# A nanobody against a DUF2203 family protein

The target is a DUF2203 family protein from Chloroflexota: MTRYFTLEEAQELVNWLEEIFNGLSKLLKRLDELNDNIEQLENPVISNGLDDVVTQRIESMEQELSQTLTKINEQIQTVHQRGILVKSIQNGLVDFPYIFEDREVYLCWHSGEQEIKYWHEIDTGFPGRKPL

The starting nanobody, numbered sequentially along its chain: QVQLVESGGGLVQPGGSLRLSCVASGFTNDSYSSNWFRQAPGKEREFVAGVSRKGDSTYYADSVKGRFTVSRDDAKNTVYLQMNSLKPEDTGVYYCKRYYEVIGMSLWGQGTQVTVSS

Backbone model:
């Protein structure tokens, strides 16, 4: 069952969302670093093949990658549990289900915006957003 | 722990069938695309089949088209590969890959062995 927000309810969550997304951005940066490092070590041209030291480094980074993904998932779930849809961590996008003139749309927030000022149709996304 | 786990591989005779499963755990997000790849000994990993982000489109390598079917079950967080009319050249380790749009990143499983031999 979809929770619908009033504009006032959604505005009260903006500061909290900014804090969440600041943390998610750091976690995503670490995730990207780990993924890039693992790819480089698994390349036999770069690593001269796999020995025990390289294998142990890859295993350690894979464990940290999994832990980082777990943290990201936990934060996304805290946002979803409030009925807010996380669309992109990289682009800092969330949508709030909203009723406008008896139909469902999304209130749209972009990380860095001090308040919610835009909405869009369900199927248009961020590029189709319109001012309130 | 976040991971993708493939299962359903094994030894089968030519003309036989296998159903592979790829179960994701620890990460729950419906906006992903998923691909199956395979790698035979001494060869590069090759694309086999894929399913789009919403599950409304499927794609197949020419070598498996008409024999393999990919599907997904979001309630079980699982992607399947049904493999029919198996041939010895289908032998290899089969990997599932999921690209999650929300993080902009792919996750890979560890693979499951499929051997087609008399």
């Amino acid at each position: 069952m979809t929770r619908y927000f009033t504009l006032e309810e959604a505005q009260e969550l903006v500061n909290w969302l900014e804090e969440i997304f600041n943390g998610l951005s750091k976690l995503l940066k670490r995730l990207d670093e780990l993924n890039d490092n693992i790819e480089q070590l698994e390349n036999p041209v770069i690593s001269n093949g796999l020995d025990d030291v390289v294998t142990q480094r890859i295993e350690s980074m894979e464990q940290e990658l999994s832990q980082t993904l777990t943290k990201i998932n936990e934060q996304i779930q805290t946002v979803h549990q409030r009925g807010i849809l996380v669309k992109s961590i990289q682009n800092g996008l969330v949508d709030f289900p909203y009723i406008f003139e008896d139909r469902e749309v999304y209130l749209c927030w972009h990380s860095g915006e001090q308040e919610i000022k835009y909405w869009h149709e369900i199927d248009t996304g961020f590029p189709g957003r319109k001012p309130l | 722990q976040v991971q993708l786990v493939e299962s359903g591989g094994g030894l089968v005779q030519p003309g036989g069938s296998l159903r592979l499963s790829c179960v994701a755990s620890g990460f729950t997000n419906d906006s992903y695309s998923s691909n199956w790849f395979r790698q035979a000994p001494g060869k590069e990993r090759e694309f086999v089949a894929g399913v789009s982000r919403k599950g409304d489109s499927t794609y197949y390598a020419d070598s498996v088209k008409g024999r393999f079917t990919v599907s997904r079950d979001d309630a079980k967080n699982t992607v399947y590969l049904q493999m029919n009319s198996l041939k010895p050249e289908d032998t290899g380790v089969y990997y599932c890959k999921r690209y999650y749009e929300v993080i902009g990143m792919s996750l890979w499983g560890q693979g499951t062995q499929v051997t087609v031999s008399s």

Every structure and binding effect described here is a computer prediction, not a measurement.

## CDR3 and the other binding loops

Q: Is replacing the binder's serine 57 with lysine and methionine 105 with leucine predicted to be deleterious to binding?

A: Yes, severely. In the starting design, Met105 in CDR3 rests against target Leu31, Asn35 and Leu65, while Ser57 in CDR2 has no lasting contact. The variant cannot be placed reliably. Branched leucine may fit less well than flexible methionine, but the replacements are not tested separately.

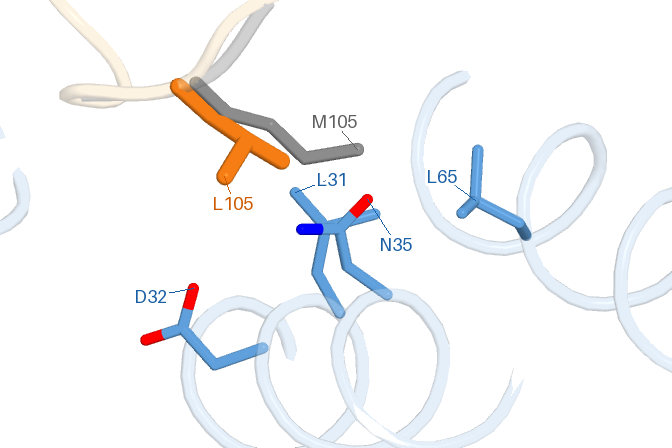
Methionine 105 to leucine near target Leu31, Asp32, Asn35 and Leu65, with the old side chain gray, the new one orange and target residues blue. Only one of the repeated predictions is pictured each time, with dashes for its possible hydrogen bonds; the description keeps to bonds found in a majority of the models.

Q: Is the variant with phenylalanine 27 to tryptophan, isoleucine 103 to glycine and leucine 107 to isoleucine a stronger predicted binder than the running best, still the starting design?

A: No, much weaker. The original residues touch target Asn73, Leu28 and Leu69, respectively, and no dependable binding mode remains. Glycine has no side chain to cover target Leu28, a plausible cost.

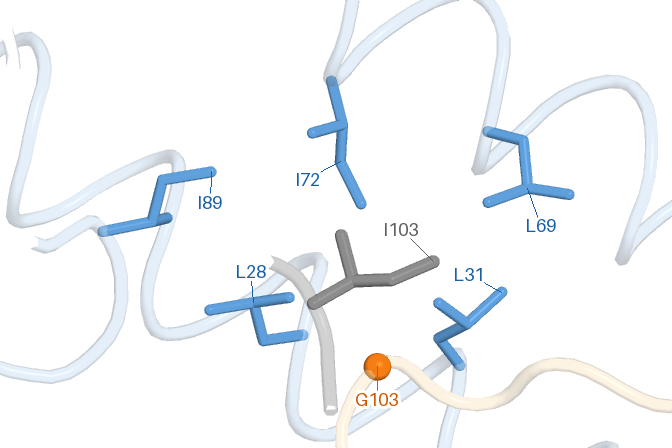
Isoleucine 103 to glycine near target Leu28, Leu31 and Ile72.

Q: State whether glycine 26 to serine, phenylalanine 27 to tyrosine and isoleucine 103 to phenylalanine are together favourable or unfavourable for predicted binding.

A: Strongly unfavourable. Binder Gly26, in CDR1, hydrogen-bonds through its backbone to target Asn73, which Phe27 also touches. The variant's position is uncertain, though a rigid ring at 103 might crowd target Leu28.

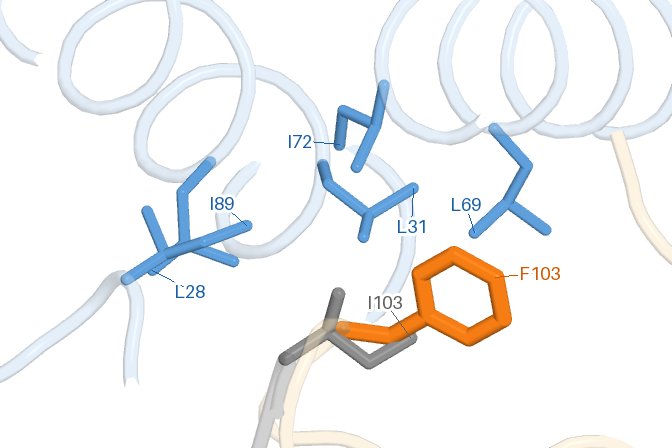
Isoleucine 103 to phenylalanine, overlaid on the earlier pose near target Leu28, Leu31 and Ile72.

Q: Could glycine 26 to arginine, threonine 28 to valine and isoleucine 103 to valine weaken the modelled interaction?

A: Yes, probably by a lot. Binder Thr28 hydrogen-bonds to target Asn73 and Gln77, and valine lacks its hydroxyl. The variant also adds bulk and charge at 26 and shortens the side chain facing target Leu28. No credible complex emerges to separate these effects.

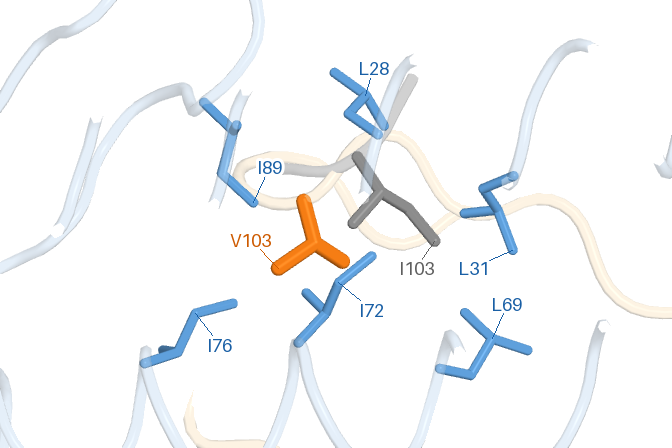
Isoleucine 103 to valine, overlaid on the earlier pose near target Leu28, Ile72 and Ile76.

Q: Quick check on phenylalanine 27 to tryptophan with isoleucine 103 to leucine: predicted gain, loss, or wash?

A: Gain, and this becomes the running best. Trp27 keeps the contact with target Asn73 and adds Leu69, while Leu103 keeps target Leu28 and adds Ile72. Binder Met105 now reaches target Leu28 and Asp32. Binder Thr28 trades its earlier hydrogen bonds for a side-chain bond to target Asn73. Wider hydrophobic coverage probably explains the gain, though neither replacement can claim it alone.

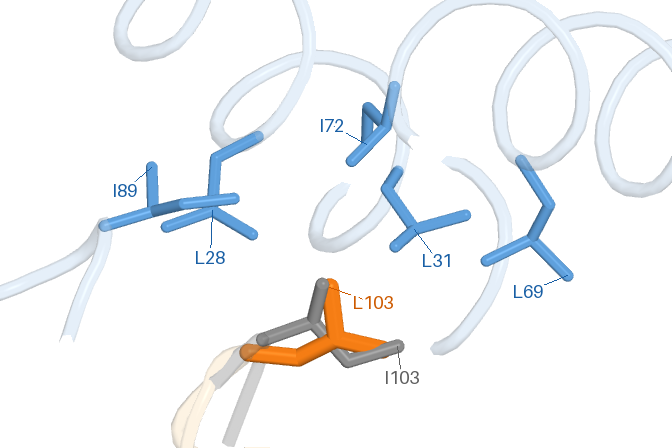
Isoleucine 103 to leucine near target Leu28, Leu31 and Ile72.

## The target's helical face

Q: Are tryptophan 27 to histidine, asparagine 29 to tyrosine and methionine 105 to lysine predicted to harm binding?

A: Yes, badly, with no trustworthy placement. Histidine offers less nonpolar surface to target Leu69, and lysine brings charge to where Met105 meets target Leu28 and Leu31, albeit beside Asp32. Either could hurt. Binder Asn29 only grazes target Asn73, Ile76 and His80.

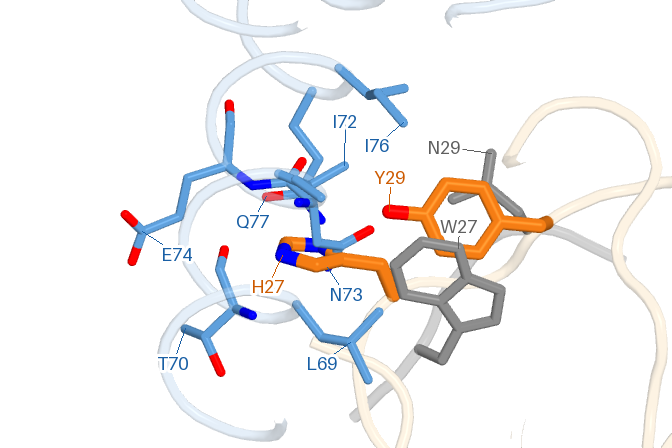
Tryptophan 27 to histidine and asparagine 29 to tyrosine, overlaid on the earlier pose near target Leu69, Asn73 and Ile76.

Q: Is the variant with leucine 103 to isoleucine and methionine 105 to phenylalanine expected to bind more strongly than the running best?

A: No, more weakly. Position 103 leaves target Leu28 and Ile72 for Ile89, and Phe105 lies against target Leu31, Asn35 and Leu69. Neither now covers target Leu28, which may outweigh the additions in CDR1, where Trp27 reaches target Ile76 and Thr28 recovers hydrogen bonds.

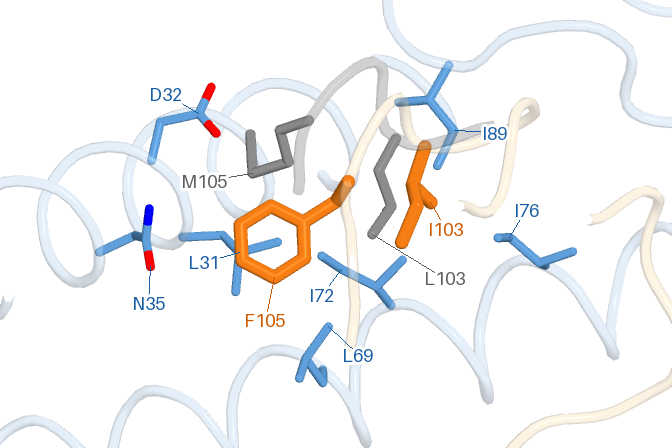
Leucine 103 to isoleucine and methionine 105 to phenylalanine near target Leu31, Asn35 and Ile89.

Q: State whether tryptophan 27 to methionine with methionine 105 to threonine is favourable or unfavourable in the prediction.

A: Very unfavourable. Met27 gives up target Leu69 and only brushes Asn73, while short, polar Thr105 scarcely reaches target Leu31 and Asp32. Binder Leu103 also loses target Leu28. Packing thins in both loops, and a new contact from binder Val2 to target Asn73 apparently cannot compensate.

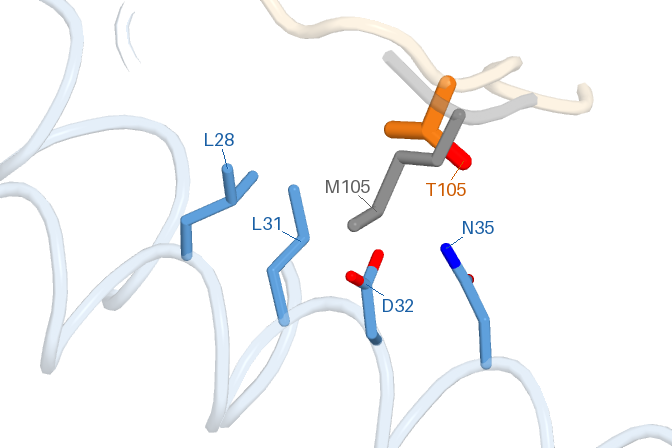
Methionine 105 to threonine near target Leu28, Leu31 and Asp32.

Q: Could glycine 104 to threonine, serine 106 to tyrosine and leucine 107 to valine weaken predicted binding?

A: Yes, greatly. In the running best, Gly104 skims target Gln90, the Ser106 backbone hydrogen-bonds to target Asn35, and Leu107 sits on target Leu69. The variant finds no convincing orientation. Larger residues at 104 and 106 may distort CDR3, and valine may fall short of target Leu69.

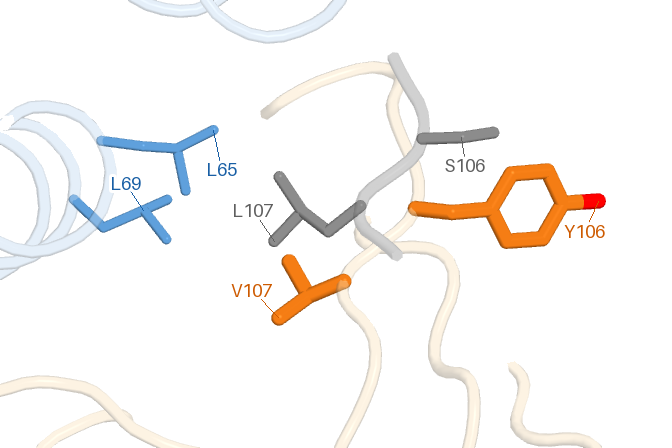
Leucine 107 to valine and serine 106 to tyrosine near target Leu65 and Leu69.

Q: Asparagine 29 to methionine with methionine 105 to aspartate: computed gain, loss, or wash?

A: A large loss, with no reliable docking. Binder Asn29 is peripheral, so position 105 is the likelier cause. Aspartate would remove its packing against target Leu28 and Leu31 and put a negative charge beside target Asp32.

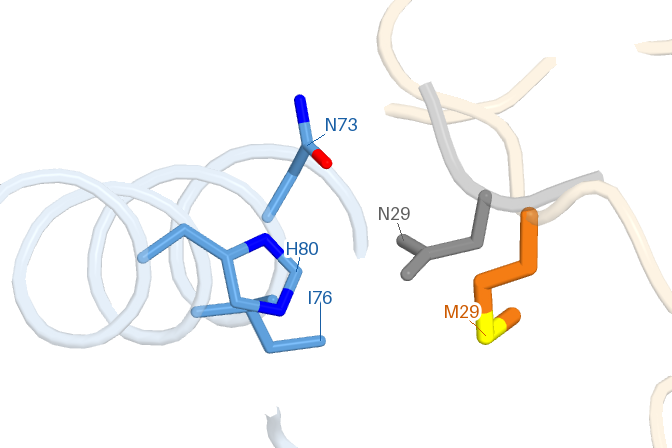
Asparagine 29 to methionine, overlaid on the earlier pose near target Asn73, Ile76 and His80.

## The strand edge and CDR1

Q: Are serine 34 to alanine, threonine 58 to lysine and valine 102 to isoleucine expected to be deleterious?

A: No, they are predicted to help, and all three enter the running best. Binder positions 34 and 58 make no persistent target contact before or after. Position 102 keeps its backbone-to-backbone hydrogen bond with target Ile89, while its packing moves from that residue to target Ile76 and Val86. Binder Thr28 switches its hydrogen bond from target Asn73 to Gln77. Isoleucine's extra carbon may fill this hydrophobic spot better, but the other replacements could contribute indirectly.

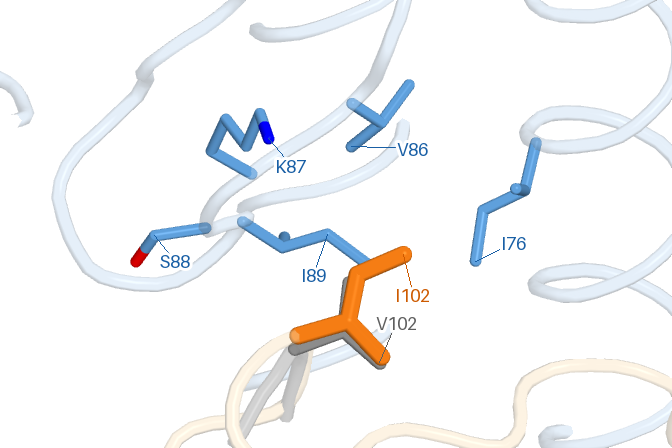
Valine 102 to isoleucine near target Ile76, Val86 and Ile89.

Q: Does the variant with glycine 26 to isoleucine, asparagine 29 to aspartate and serine 52 to threonine beat the running best in predicted affinity?

A: No, it is weaker. Position 26 loses its backbone bond to target Asn73, and isoleucine only lightly touches target Ser66, Thr70 and Asn73. Asp29 and Thr52 stay clear of the target. Binder Val2 loses its hold on target Ser66, Leu69 and Thr70, a cost apparently not repaid by binder Gln3 and Trp27 reaching target Leu69 and Ile72, respectively.

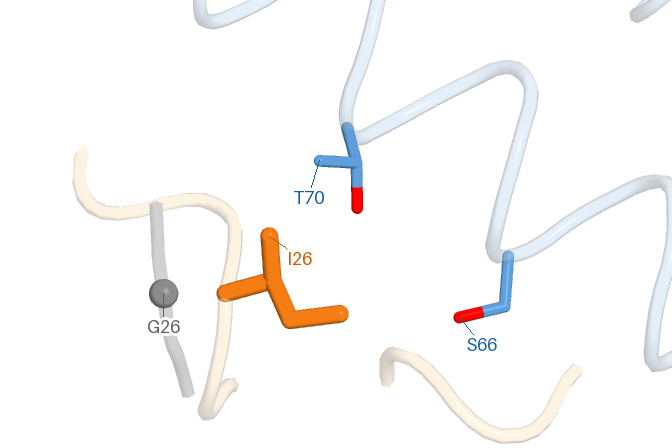
Glycine 26 to isoleucine near target Ser66 and Thr70.

Q: State whether glycine 26 to isoleucine, tryptophan 27 to leucine and asparagine 29 to aspartate are favourable or unfavourable for modelled binding.

A: Favourable, and all three are carried forward. Ile26 again gives up the bond to target Asn73, but now settles against target Ser66, Leu69 and Thr70, where binder Val2 lets go. Leu27 keeps only target Leu69, and Asp29 makes no steady contact. In the binder's framework, Gln3 meets target Leu69 and Gln110 hydrogen-bonds to target Glu62. A smaller residue at 27 may let Ile26 seat properly, although this variant also differs from the previous one in keeping Ser52.

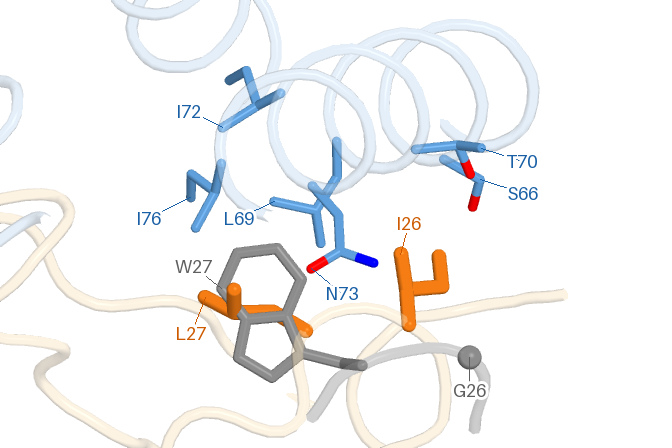
Glycine 26 to isoleucine and tryptophan 27 to leucine near target Ser66, Leu69, Thr70 and Asn73.

## Side-chain shape along CDR3

Q: Could isoleucine 102 to leucine, leucine 103 to valine and leucine 107 to phenylalanine weaken the computed interaction?

A: Yes, substantially. Leu102 keeps the backbone bond but trades target Ile76 for Ile89. Val103 retains target Leu28 but misses Leu31, which Leu103 covers in the running best. These losses seem to outweigh firmer packing of Phe107 on target Leu69 and a new contact from binder Leu27 to target Asn73.

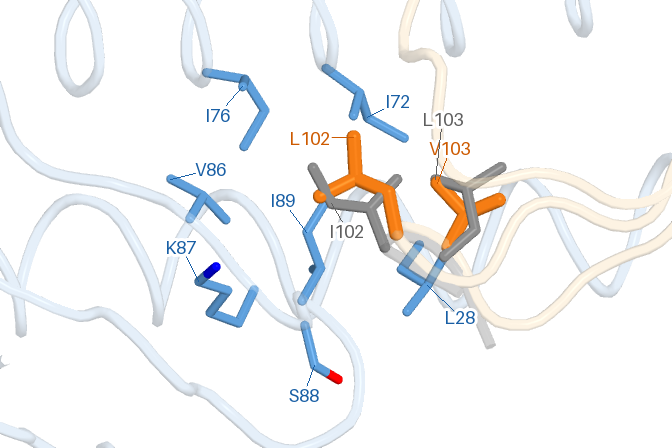
Isoleucine 102 to leucine and leucine 103 to valine near target Leu28, Ile76 and Val86.

Q: Isoleucine 26 to glycine, isoleucine 102 to valine and leucine 103 to isoleucine: predicted gain, loss, or wash?

A: A heavy loss. Gly26 regains its bond to target Asn73 but surrenders isoleucine's packing, and Ile103 loses target Leu31. Val102 still touches target Ile76 and Val86. Binder Thr28 gains hydrogen bonds, while binder Gln1 and Ser106 lose theirs. Restoring the original polar contacts does not appear to replace the lost packing.

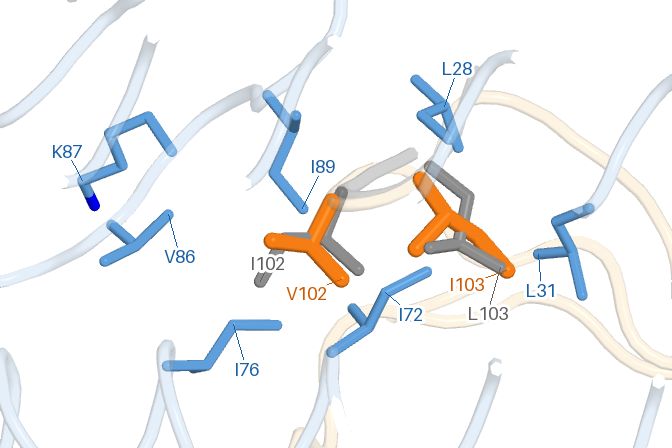
Isoleucine 102 to valine and leucine 103 to isoleucine near target Leu28, Leu31, Ile76 and Val86.

Q: Are isoleucine 26 to methionine, leucine 103 to phenylalanine and methionine 105 to lysine detrimental to predicted binding?

A: Yes, markedly, and the complex is too uncertain to interpret. Binder Leu103 and Met105 jointly cover target Leu28 and Leu31, so a ring and a charge may disrupt that patch. The effect of Met26 beside target Leu69 is unknown.

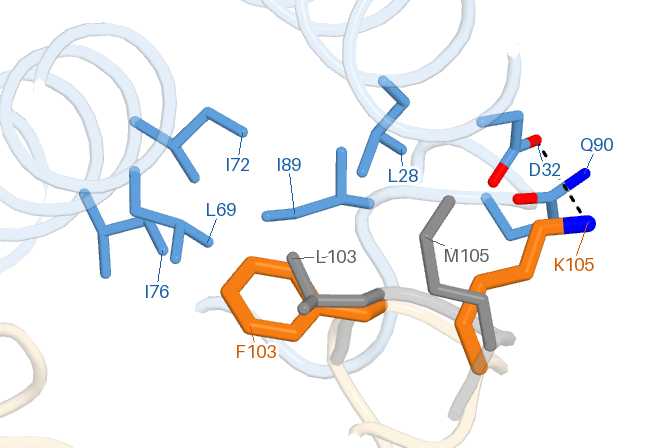
Leucine 103 to phenylalanine and methionine 105 to lysine near target Leu28, Asp32 and Ile72.

Q: Is the variant with leucine 27 to phenylalanine, leucine 103 to glycine and leucine 107 to phenylalanine a stronger predicted binder than the running best?

A: No, far weaker, with no well-defined placement. Glycine removes the side chain covering target Leu28 and Leu31, and two new rings might compete for space around target Leu69.

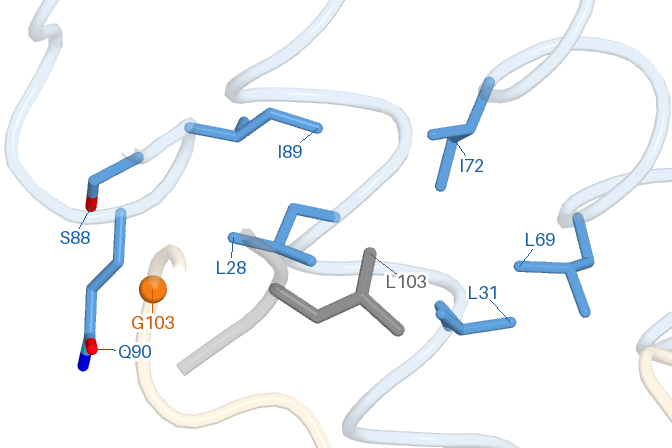
Leucine 103 to glycine, overlaid on the earlier pose near target Leu28, Leu31 and Ile72.

Q: State whether isoleucine 102 to valine, glycine 104 to leucine and serine 106 to leucine are favourable or unfavourable for expected binding.

A: Highly unfavourable, with no dependable complex. Earlier designs accommodate Val102, so suspicion falls on the leucines, which add bulk where Gly104 passes target Gln90 and Ser106 bonds to target Asn35. Positions 104 and 106 only ever change together, so their effects cannot be separated.

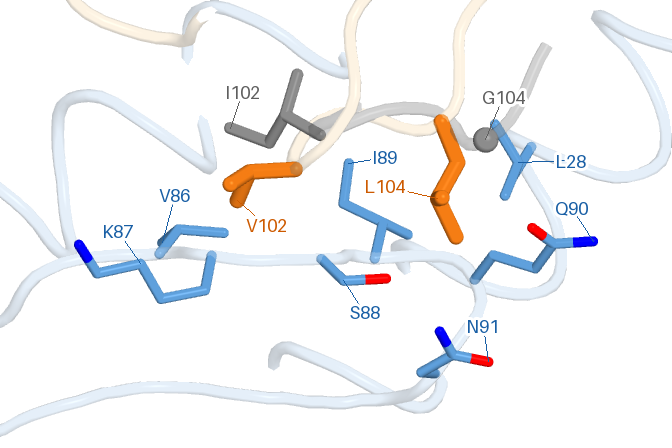
Isoleucine 102 to valine and glycine 104 to leucine, overlaid on the earlier pose near target Val86, Ile89 and Gln90.

## What this target wants from a binder

The best design overall carries Ile26, Leu27, Asp29, Ala34, Lys58, Ile102 and Leu103. Its interface is confidently modelled, and its predicted binding is far better than the starting design's.

Final sequence: QVQLVESGGGLVQPGGSLRLSCVASILTDDSYSANWFRQAPGKEREFVAGVSRKGDSKYYADSVKGRFTVSRDDAKNTVYLQMNSLKPEDTGVYYCKRYYEILGMSLWGQGTQVTVSS

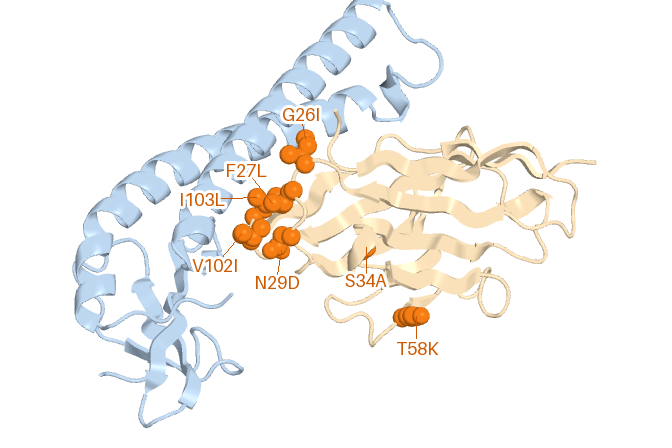
The final complex, with the target pale blue, the binder pale orange and side chains that differ from the start as orange spheres.

The predictions favor nonpolar, non-aromatic side chains at three sites. Binder Leu103 and Met105 cover target Leu28 and Leu31. Binder Ile102 fits against target Ile76 and Val86, with its backbone bonded to target Ile89. Binder Ile26 and Leu27 work as a pair around target Leu69. Hydrogen bonds from binder Gln1, Ser106 and Gln110 to target Ser66, Asn35 and Glu62, respectively, complete the interface.

Since replacements come in groups, the cautions are inferences. The predictions favor keeping methionine at binder position 105, especially over charged or short polar residues, and avoiding glycine, phenylalanine or beta-branched residues at 103. They also favor keeping 104 and 106 small, and preserving hydrophobic packing even at the cost of CDR1's original hydrogen bonds.